# Redesigning a minibinder against a tail assembly chaperone

The target is a tail assembly chaperone from unclassified Caudoviricetes.

Target sequence: MANAKTSPAAKPAGKTFNNPFDMFQTDKSKEQEGIVLNYSDVFWIQITRAGGSNDHYKRILTEKLKPFRRAIQTETIDEAASARLMREAVAEGIVLNWGTGRFPNGAGSIPSSPKSSFAGEPIPFSAENVAKVFEELPDLFNDVYEQANKVSLFRATETEGDAGN

Starting binder sequence: SREEKRERVRRLFRKFARNPKRFEGAMMLLFSLARIESPEKAESYLERIEAALGAEDEERERKLREVFDEILDDEDFVDMLDEALND

Predicted starting complex, target first:
């Protein structure tokens, strides 16, 4: 599902760089305060970068990898457990908030479907609820994960990241 | 040892090449650290793996093994991947 509108097929395109600092320098406030992914004005998700100065995500990922290391070494890996650990790591270490409508409106909850496990009720923001939404909506998870790994979205010369669109 | 690190990574790569869906999450988790530590190199390898997954049947497994053989020769990158496999 990954968004087609937020990046060209080939990376990186459309930006000119005059020196190495223009190419690799990031905006510390974007890395710490994050960027907002807007999903067609239906809801938004605020995320941090999956690297750089985000020591929180690296720490969480490392902690979740400890029990996983033995499963790999003994070839007893459980794919469902691995996928769950990734959803949890992203939910806990990458996602800062979400909201309904267009940012900054409706902060703290997103709408749900009557057919979802949330039974049509607004879903308050929490890492647990984010991970559960990612489980039910794997294409959304993949989009958020890929956006958080896009260094260009967090550079000082970028204006915004626009999800899925 | 370095050879033990390489062999641990190779075993996961072989399993993924034979059954990508079964080990997709394991590969994502493993490469997530590499994407933090060496994003450009990790992205380059991931693009080649994804391209190989687009091939069919025997060609898919062959292309995956070719990419994995190149990764296994990249000592610094193998060290990063093995960090998730060894404490």
């Amino acid at each position: 599902m990954a968004n087609a509108k937020t990046s060209p097929a080939a990376k990186p395109a459309g930006k000119t760089f005059n020196n190495p600092f223009d190419m690799f320098q990031t905006d510390k406030s974007k890395e710490q305060e994050g960027i907002v992914l807007n999903y067609s004005d239906v809801f938004w998700i605020q995320i941090t970068r999956a690297g750089g100065s985000n020591d929180h995500y690296k720490r969480i990922l490392t902690e979740k990898l400890k029990p996983f290391r033995r499963a790999i070494q003994t070839e007893t890996i459980d794919e469902a457990a691995s996928a769950r650990l990734m959803r949890e790591a992203v939910a806990e270490g990458i996602v800062l908030n979400w909201g309904t409508g267009r940012f900054p409106n409706g902060a703290g909850s997103i709408p749900s479907s009557p057919k979802s496990s949330f039974a049509g009720e607004p879903i308050p923001f929490s890492a647990e609820n984010v991970a559960k939404v990612f489980e039910e909506l794997p294409d959304l998870f993949n989009d958020v994960y890929e956006q958080a790994n896009k260094v260009s979205l967090f550079r000082a010369t970028e204006t915004e990241g626009d999800a899925g669109n | 040892s370095r050879e033990e690190k390489r062999e641990r990574v190779r075993r996961l790569f072989r399993k993924f090449a034979r059954n990508p869906k079964r080990f997709e999450g394991a590969m994502m988790l493993l490469f997530s650290l590499a994407r933090i530590e060496s994003p450009e190199k990790a992205e380059s390898y991931l693009e080649r793996i994804e391209a190989a997954l687009g091939a069919e049947d025997e060609e898919r497994e062959r292309k995956l093994r070719e990419v994995f053989d190149e990764i296994l020769d990249d000592e610094d990158f193998v060290d990063m991947l093995d960090e998730a496999l060894n404490d």

All structures and binding effects here are predicted from computer models of the interface, not measured.

Step 1. Problem: For the binder variant L12→I, in which direction, if any, does binding move? Solution: No clear change is predicted. L12, in the binder's first helix, has no steady partner, whereas isoleucine rests against target I72. This added nonpolar contact seems too minor to matter. The starting design remains the parent, the best design so far and the one that receives the next swap.

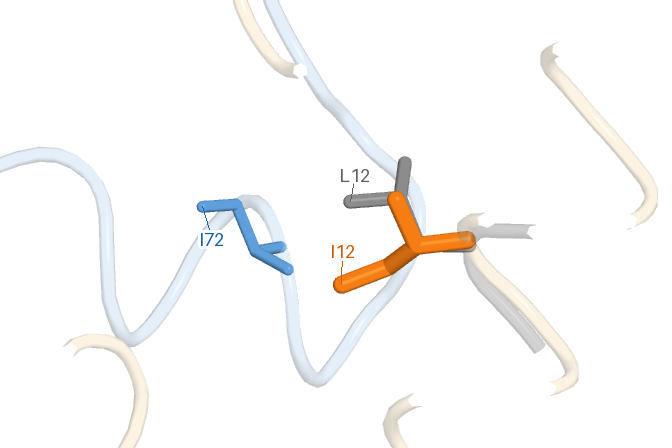
The L12→I swap beside target I72, with the old side chain in gray, the new one in orange and the target in blue. Only one of the repeated predictions is pictured each time, with dashes for its possible hydrogen bonds; the discussion ignores those that don't recur across predictions.

Step 2. Problem: Should L33→Q + R35→Q be avoided? Solution: Yes, predicted binding drops. In binder helix 2, L33 lies against target L61 and L65, and glutamine keeps only the L65 contact. At position 35, glutamine hydrogen-bonds to target Y145 but cannot replace arginine's salt bridge to target E146. The loss of nonpolar contact, the loss of a charge pair or both could be responsible, and neither swap is kept.

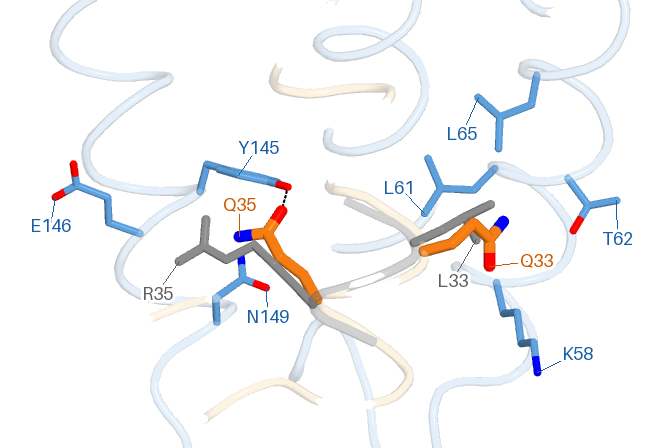
L33→Q + R35→Q, with target L61, L65, Y145, E146 and N149.

Step 3. Problem: After S32→N, does the binder hold the target more or less avidly? Solution: Less avidly, the prediction suggests. S32, in helix 2, touches target L61 and M86 and hydrogen-bonds to target Y145. Asparagine keeps that bond but leaves both nonpolar partners. Nearby, binder M28 parts from target F141, and binder R35 loses its salt bridge. The larger polar side chain may unsettle the helix, and the parent stands.

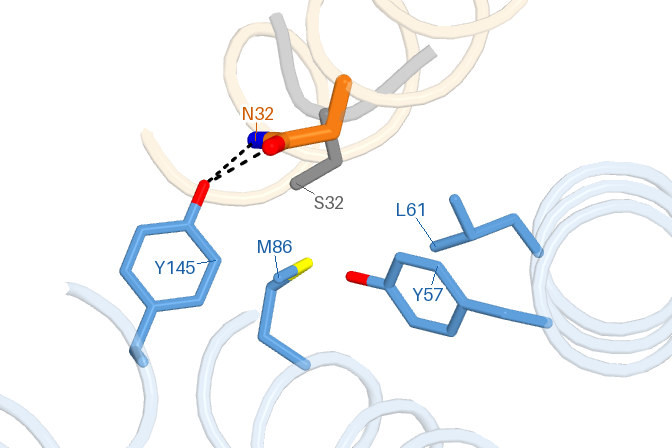
S32→N among target Y57, L61, M86 and Y145.

Step 4. Problem: Which way, if at all, does binding move for I36→H + A84→D? Solution: Downward: modelled binding deteriorates. Histidine in helix 2 meets target G51, Y57 and K58, as isoleucine does, and aspartate in helix 5 preserves a backbone hydrogen bond to target R69. The losses lie elsewhere, including binder L29 against target L65 and the salt bridge from binder R35. A more polar ring may suit position 36 poorly, but the two effects cannot be separated. Both swaps are dropped.

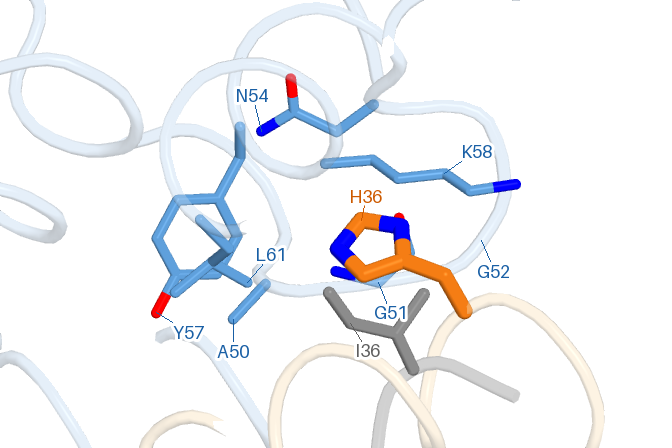
I36→H near target G51, Y57 and K58.

Step 5. Problem: Should S32→P be avoided? Solution: Not necessarily; it is predicted to be neutral. Proline stays against target M86 while giving up serine's contact with target L61 and its hydrogen bond to target Y145, so that bond appears dispensable. Proline often disrupts helices, and the contacts do not explain why it is tolerated here. The parent keeps serine.

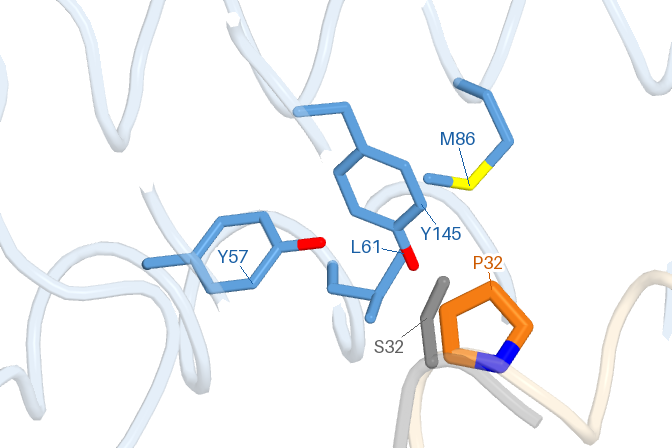
S32→P with target Y57, L61, M86 and Y145.

Step 6. Problem: After M28→F, is the target bound more or less avidly? Solution: Apparently neither; computed binding looks unchanged. From helix 2, M28 reaches target M86, F141 and Y145. Phenylalanine retains M86 and Y145 but misses F141, and binder S32 slips off target L61. This patch seems able to accept another large hydrophobic side chain, though without benefit, so methionine stays.

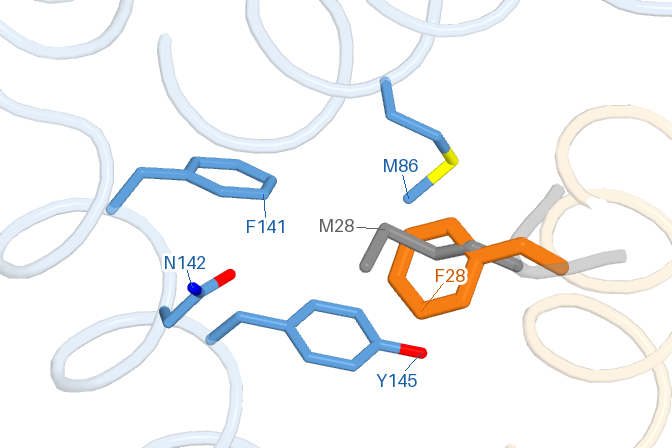
M28→F beside target M86, F141, N142 and Y145.

Step 7. Problem: For the S32→V variant, what is the direction of any change in binding? Solution: Downward: binding is predicted to weaken. Valine touches target L61 and M86 as serine does, but cannot hydrogen-bond to target Y145. Proline loses that bond without penalty, so a likelier cause is that branched valine disturbs the surrounding fit: binder M28 comes away from target M86 and F141. The parent is unchanged.

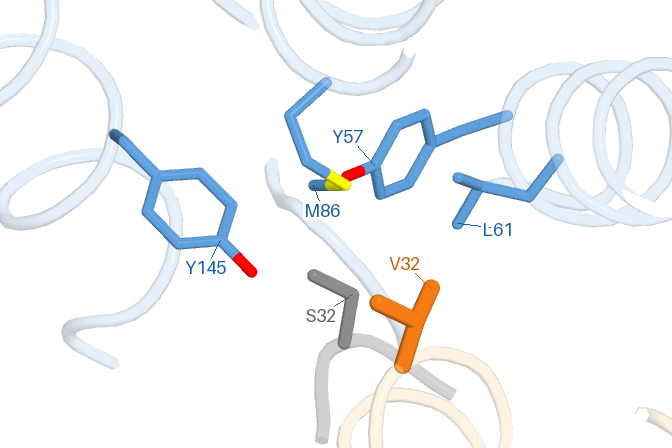
S32→V among target Y57, L61, M86 and Y145.

Step 8. Problem: Should F23→Y be avoided? Solution: No, it boosts predicted binding. Both rings lie against target I77 from the loop before helix 2. Elsewhere, binder N86 gains a backbone hydrogen bond to target R69, while binder K15 loses its salt bridge to target E75 and binder S32 its bond to target Y145. Tyrosine's hydroxyl might suit a partly exposed site, but it finds no target partner, and the contacts do not clearly explain the gain. This variant becomes the parent.

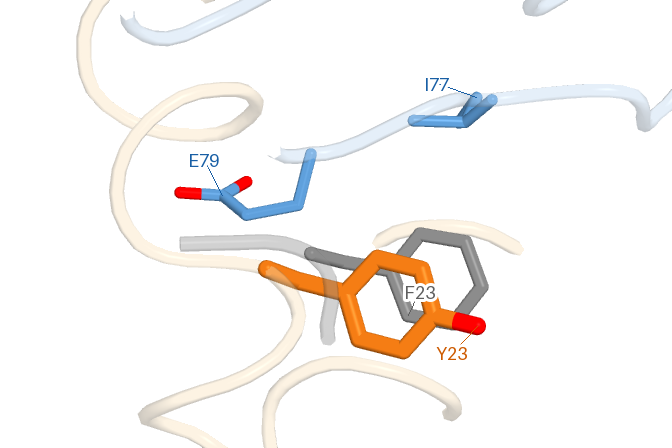
F23→Y next to target I77 and E79.

Step 9. Problem: After E50→M, does the binder bind more or less avidly? Solution: Far less avidly, by prediction. Neither side chain at this helix 3 position makes steady contact with the target. Other contacts shift: target E75 forms its salt bridge with binder K15 instead of R11, binder A26 loses a backbone hydrogen bond to target E79, and binder L29 leaves target L85. The glutamate may support the binder's own fold or charge balance, but no direct contact accounts for so large a drop. The swap is discarded.

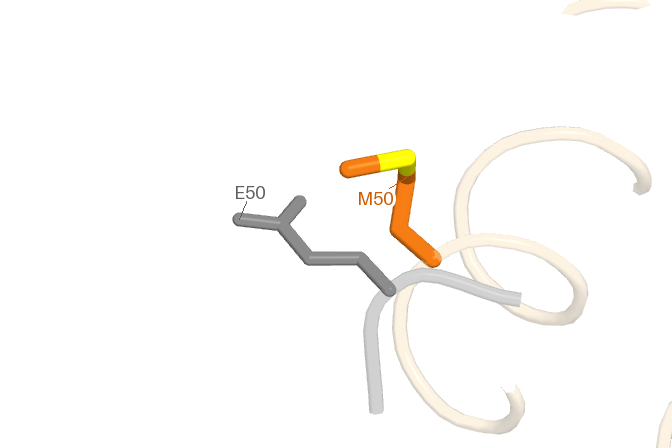
E50→M, with no target residue near enough to be drawn.

Step 10. Problem: Which way, if at all, does R8→A + I36→V shift binding? Solution: In neither direction, as modelled. In helix 1, R8 leans on target I72 and Q73, which alanine only grazes. Valine at 36 preserves the contacts with target G51, Y57 and K58, and binder L12 replaces Y23 against target I77. A smaller aliphatic residue seems adequate at 36, unless the swaps offset each other. Neither is carried forward.

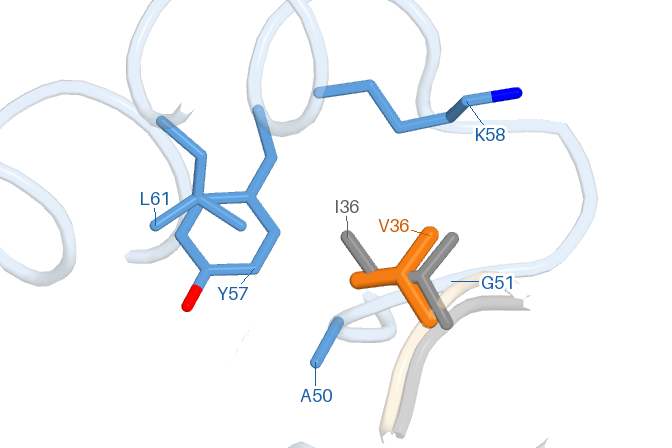
I36→V near target G51, Y57 and K58.

Step 11. Problem: Should R22→K be avoided? Solution: Not necessarily; the expected effect on binding is neutral. Arginine and lysine at this loop position both merely brush target E79. Keeping the positive charge at a marginal contact plausibly changes little, and the parent retains arginine.

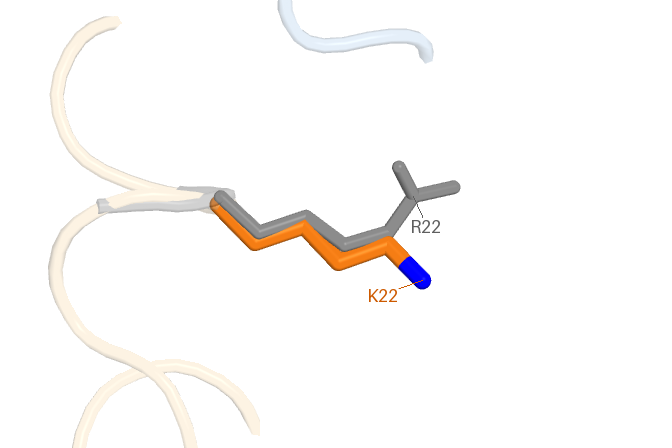
R22→K, with no target residue within drawing range.

Step 12. Problem: After E24→P + A84→V, is the target held more or less avidly? Solution: More avidly, according to the prediction. At the start of helix 2, E24 hardly reaches target E79, whereas proline settles against it. Proline removes a negative charge near that acidic residue and often fits well in a helix's first turn. In helix 5, valine keeps alanine's backbone hydrogen bond to target R69 but loses its contact with target L65. The chemistry makes proline an appealing explanation, yet neither swap is tested alone, so the gain belongs to the pair. Both enter the parent.

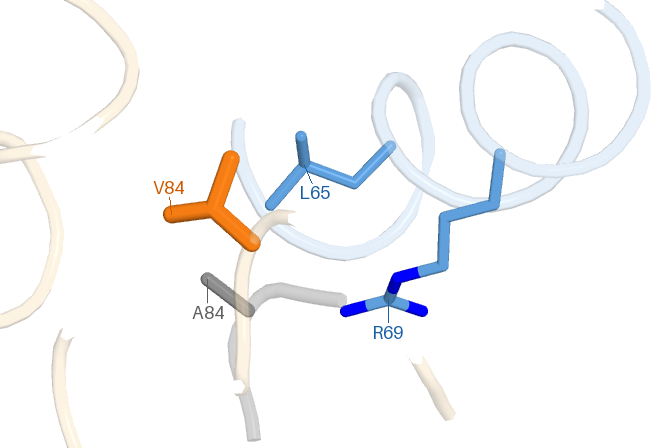
A84→V beside target L65 and R69.

Step 13. Problem: For R35→K + E37→Y, what is the direction of any change in binding? Solution: Steeply downward: predicted binding deteriorates greatly. In the parent, these helix 2 residues form salt bridges, R35 with target E146 and E37 with target K58, and R35 also lies along target Y145 and N149. Lysine, despite its charge, only skims N149. Tyrosine rests on K58 and hydrogen-bonds to target T62, but offers no negative charge. Losing both bridges probably outweighs the new contacts, though each swap's share is unknown. The parent stands.

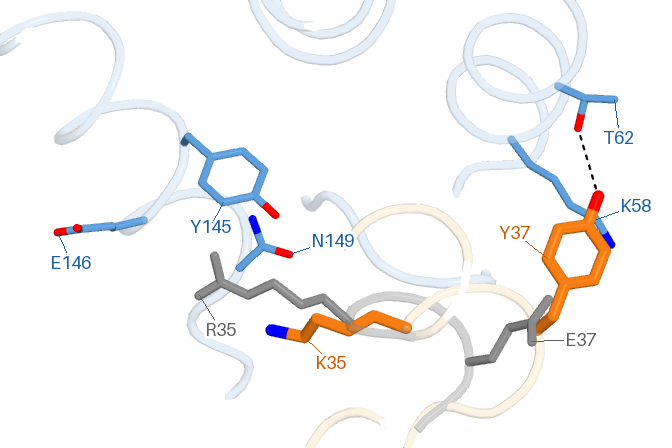
R35→K + E37→Y, with target K58, T62, Y145, E146 and N149.

Step 14. Problem: Should I36→T be avoided? Solution: Yes, computed binding drops sharply. Threonine keeps isoleucine's contacts with target G51 and Y57 but loses target K58. Valine, nearly the same size and shape, holds all of them in the neutral pair of step 10. This suggests that the trouble is a hydroxyl placed where the target prefers hydrocarbon. Isoleucine stays.

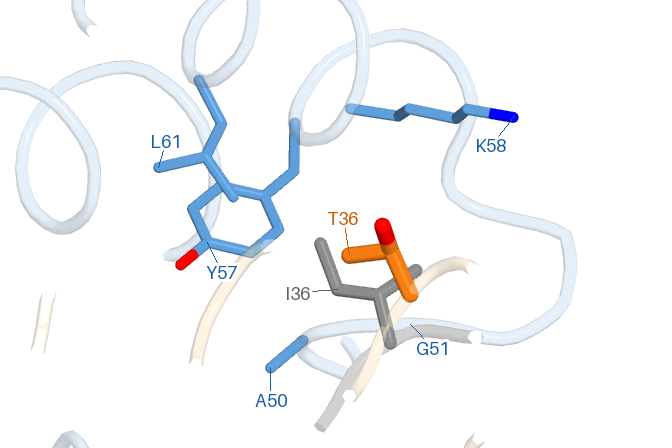
I36→T near target G51, Y57 and K58.

Step 15. Problem: After M28→L + L29→I, does the binder bind more or less avidly? Solution: Much less avidly, the modelling indicates. Leucine at 28 still meets target F141 and Y145 but no longer reaches target M86. Isoleucine at 29 has the same partners as the original leucine: target L65, F68, S82, L85 and M86. Both swaps preserve hydrophobicity, so side-chain shape probably matters, although the small change in contacts does not fully explain the loss or single out either swap. Neither is kept.

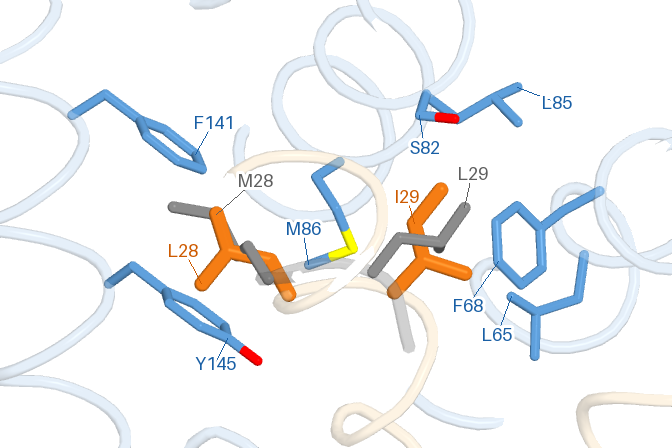
M28→L + L29→I among target L65, F68, S82, L85, M86, F141 and Y145.

The best design overall is the parent from step 12, carrying F23→Y + E24→P + A84→V. It is predicted to bind far better than the starting design, and its interface is modelled with confidence.

Final binder sequence: SREEKRERVRRLFRKFARNPKRYPGAMMLLFSLARIESPEKAESYLERIEAALGAEDEERERKLREVFDEILDDEDFVDMLDEVLND

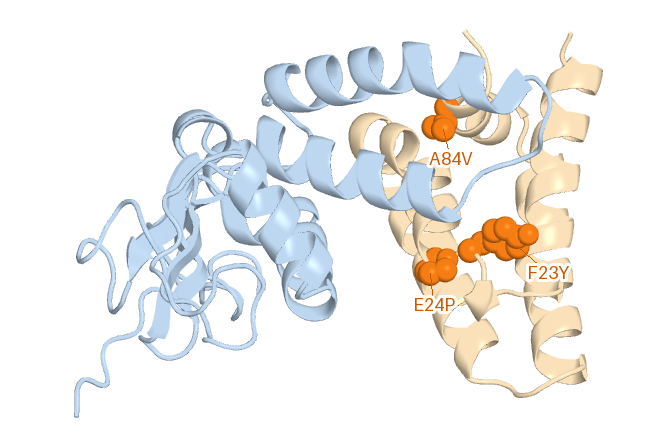
The whole final complex, with the target in pale blue, the binder in pale orange and the side chains that differ from the start as orange spheres.

What does this target want from a binder? The predictions favor a helix that lays hydrophobic side chains along its surface. Binder L29 and L33 cover the patch formed by target L61, L65, F68, L85 and M86. Position 28 takes methionine or phenylalanine against target M86 and Y145, and position 36 takes isoleucine, or probably valine, against target G51, Y57 and K58. Between them, position 32 does better with serine or proline than with asparagine or valine.

Around that core, the predictions favor binder R35 and E37 opposite target E146 and K58, respectively, and tyrosine at 23 against target I77. They also favor proline at 24 together with valine at 84, in the regions where the binder's backbone hydrogen-bonds to target E79 and R69. They argue against threonine at 36, against the paired swaps that remove salt bridges or reshape positions 28 and 29, and against methionine in place of binder E50, even though that residue has no steady contact with the target.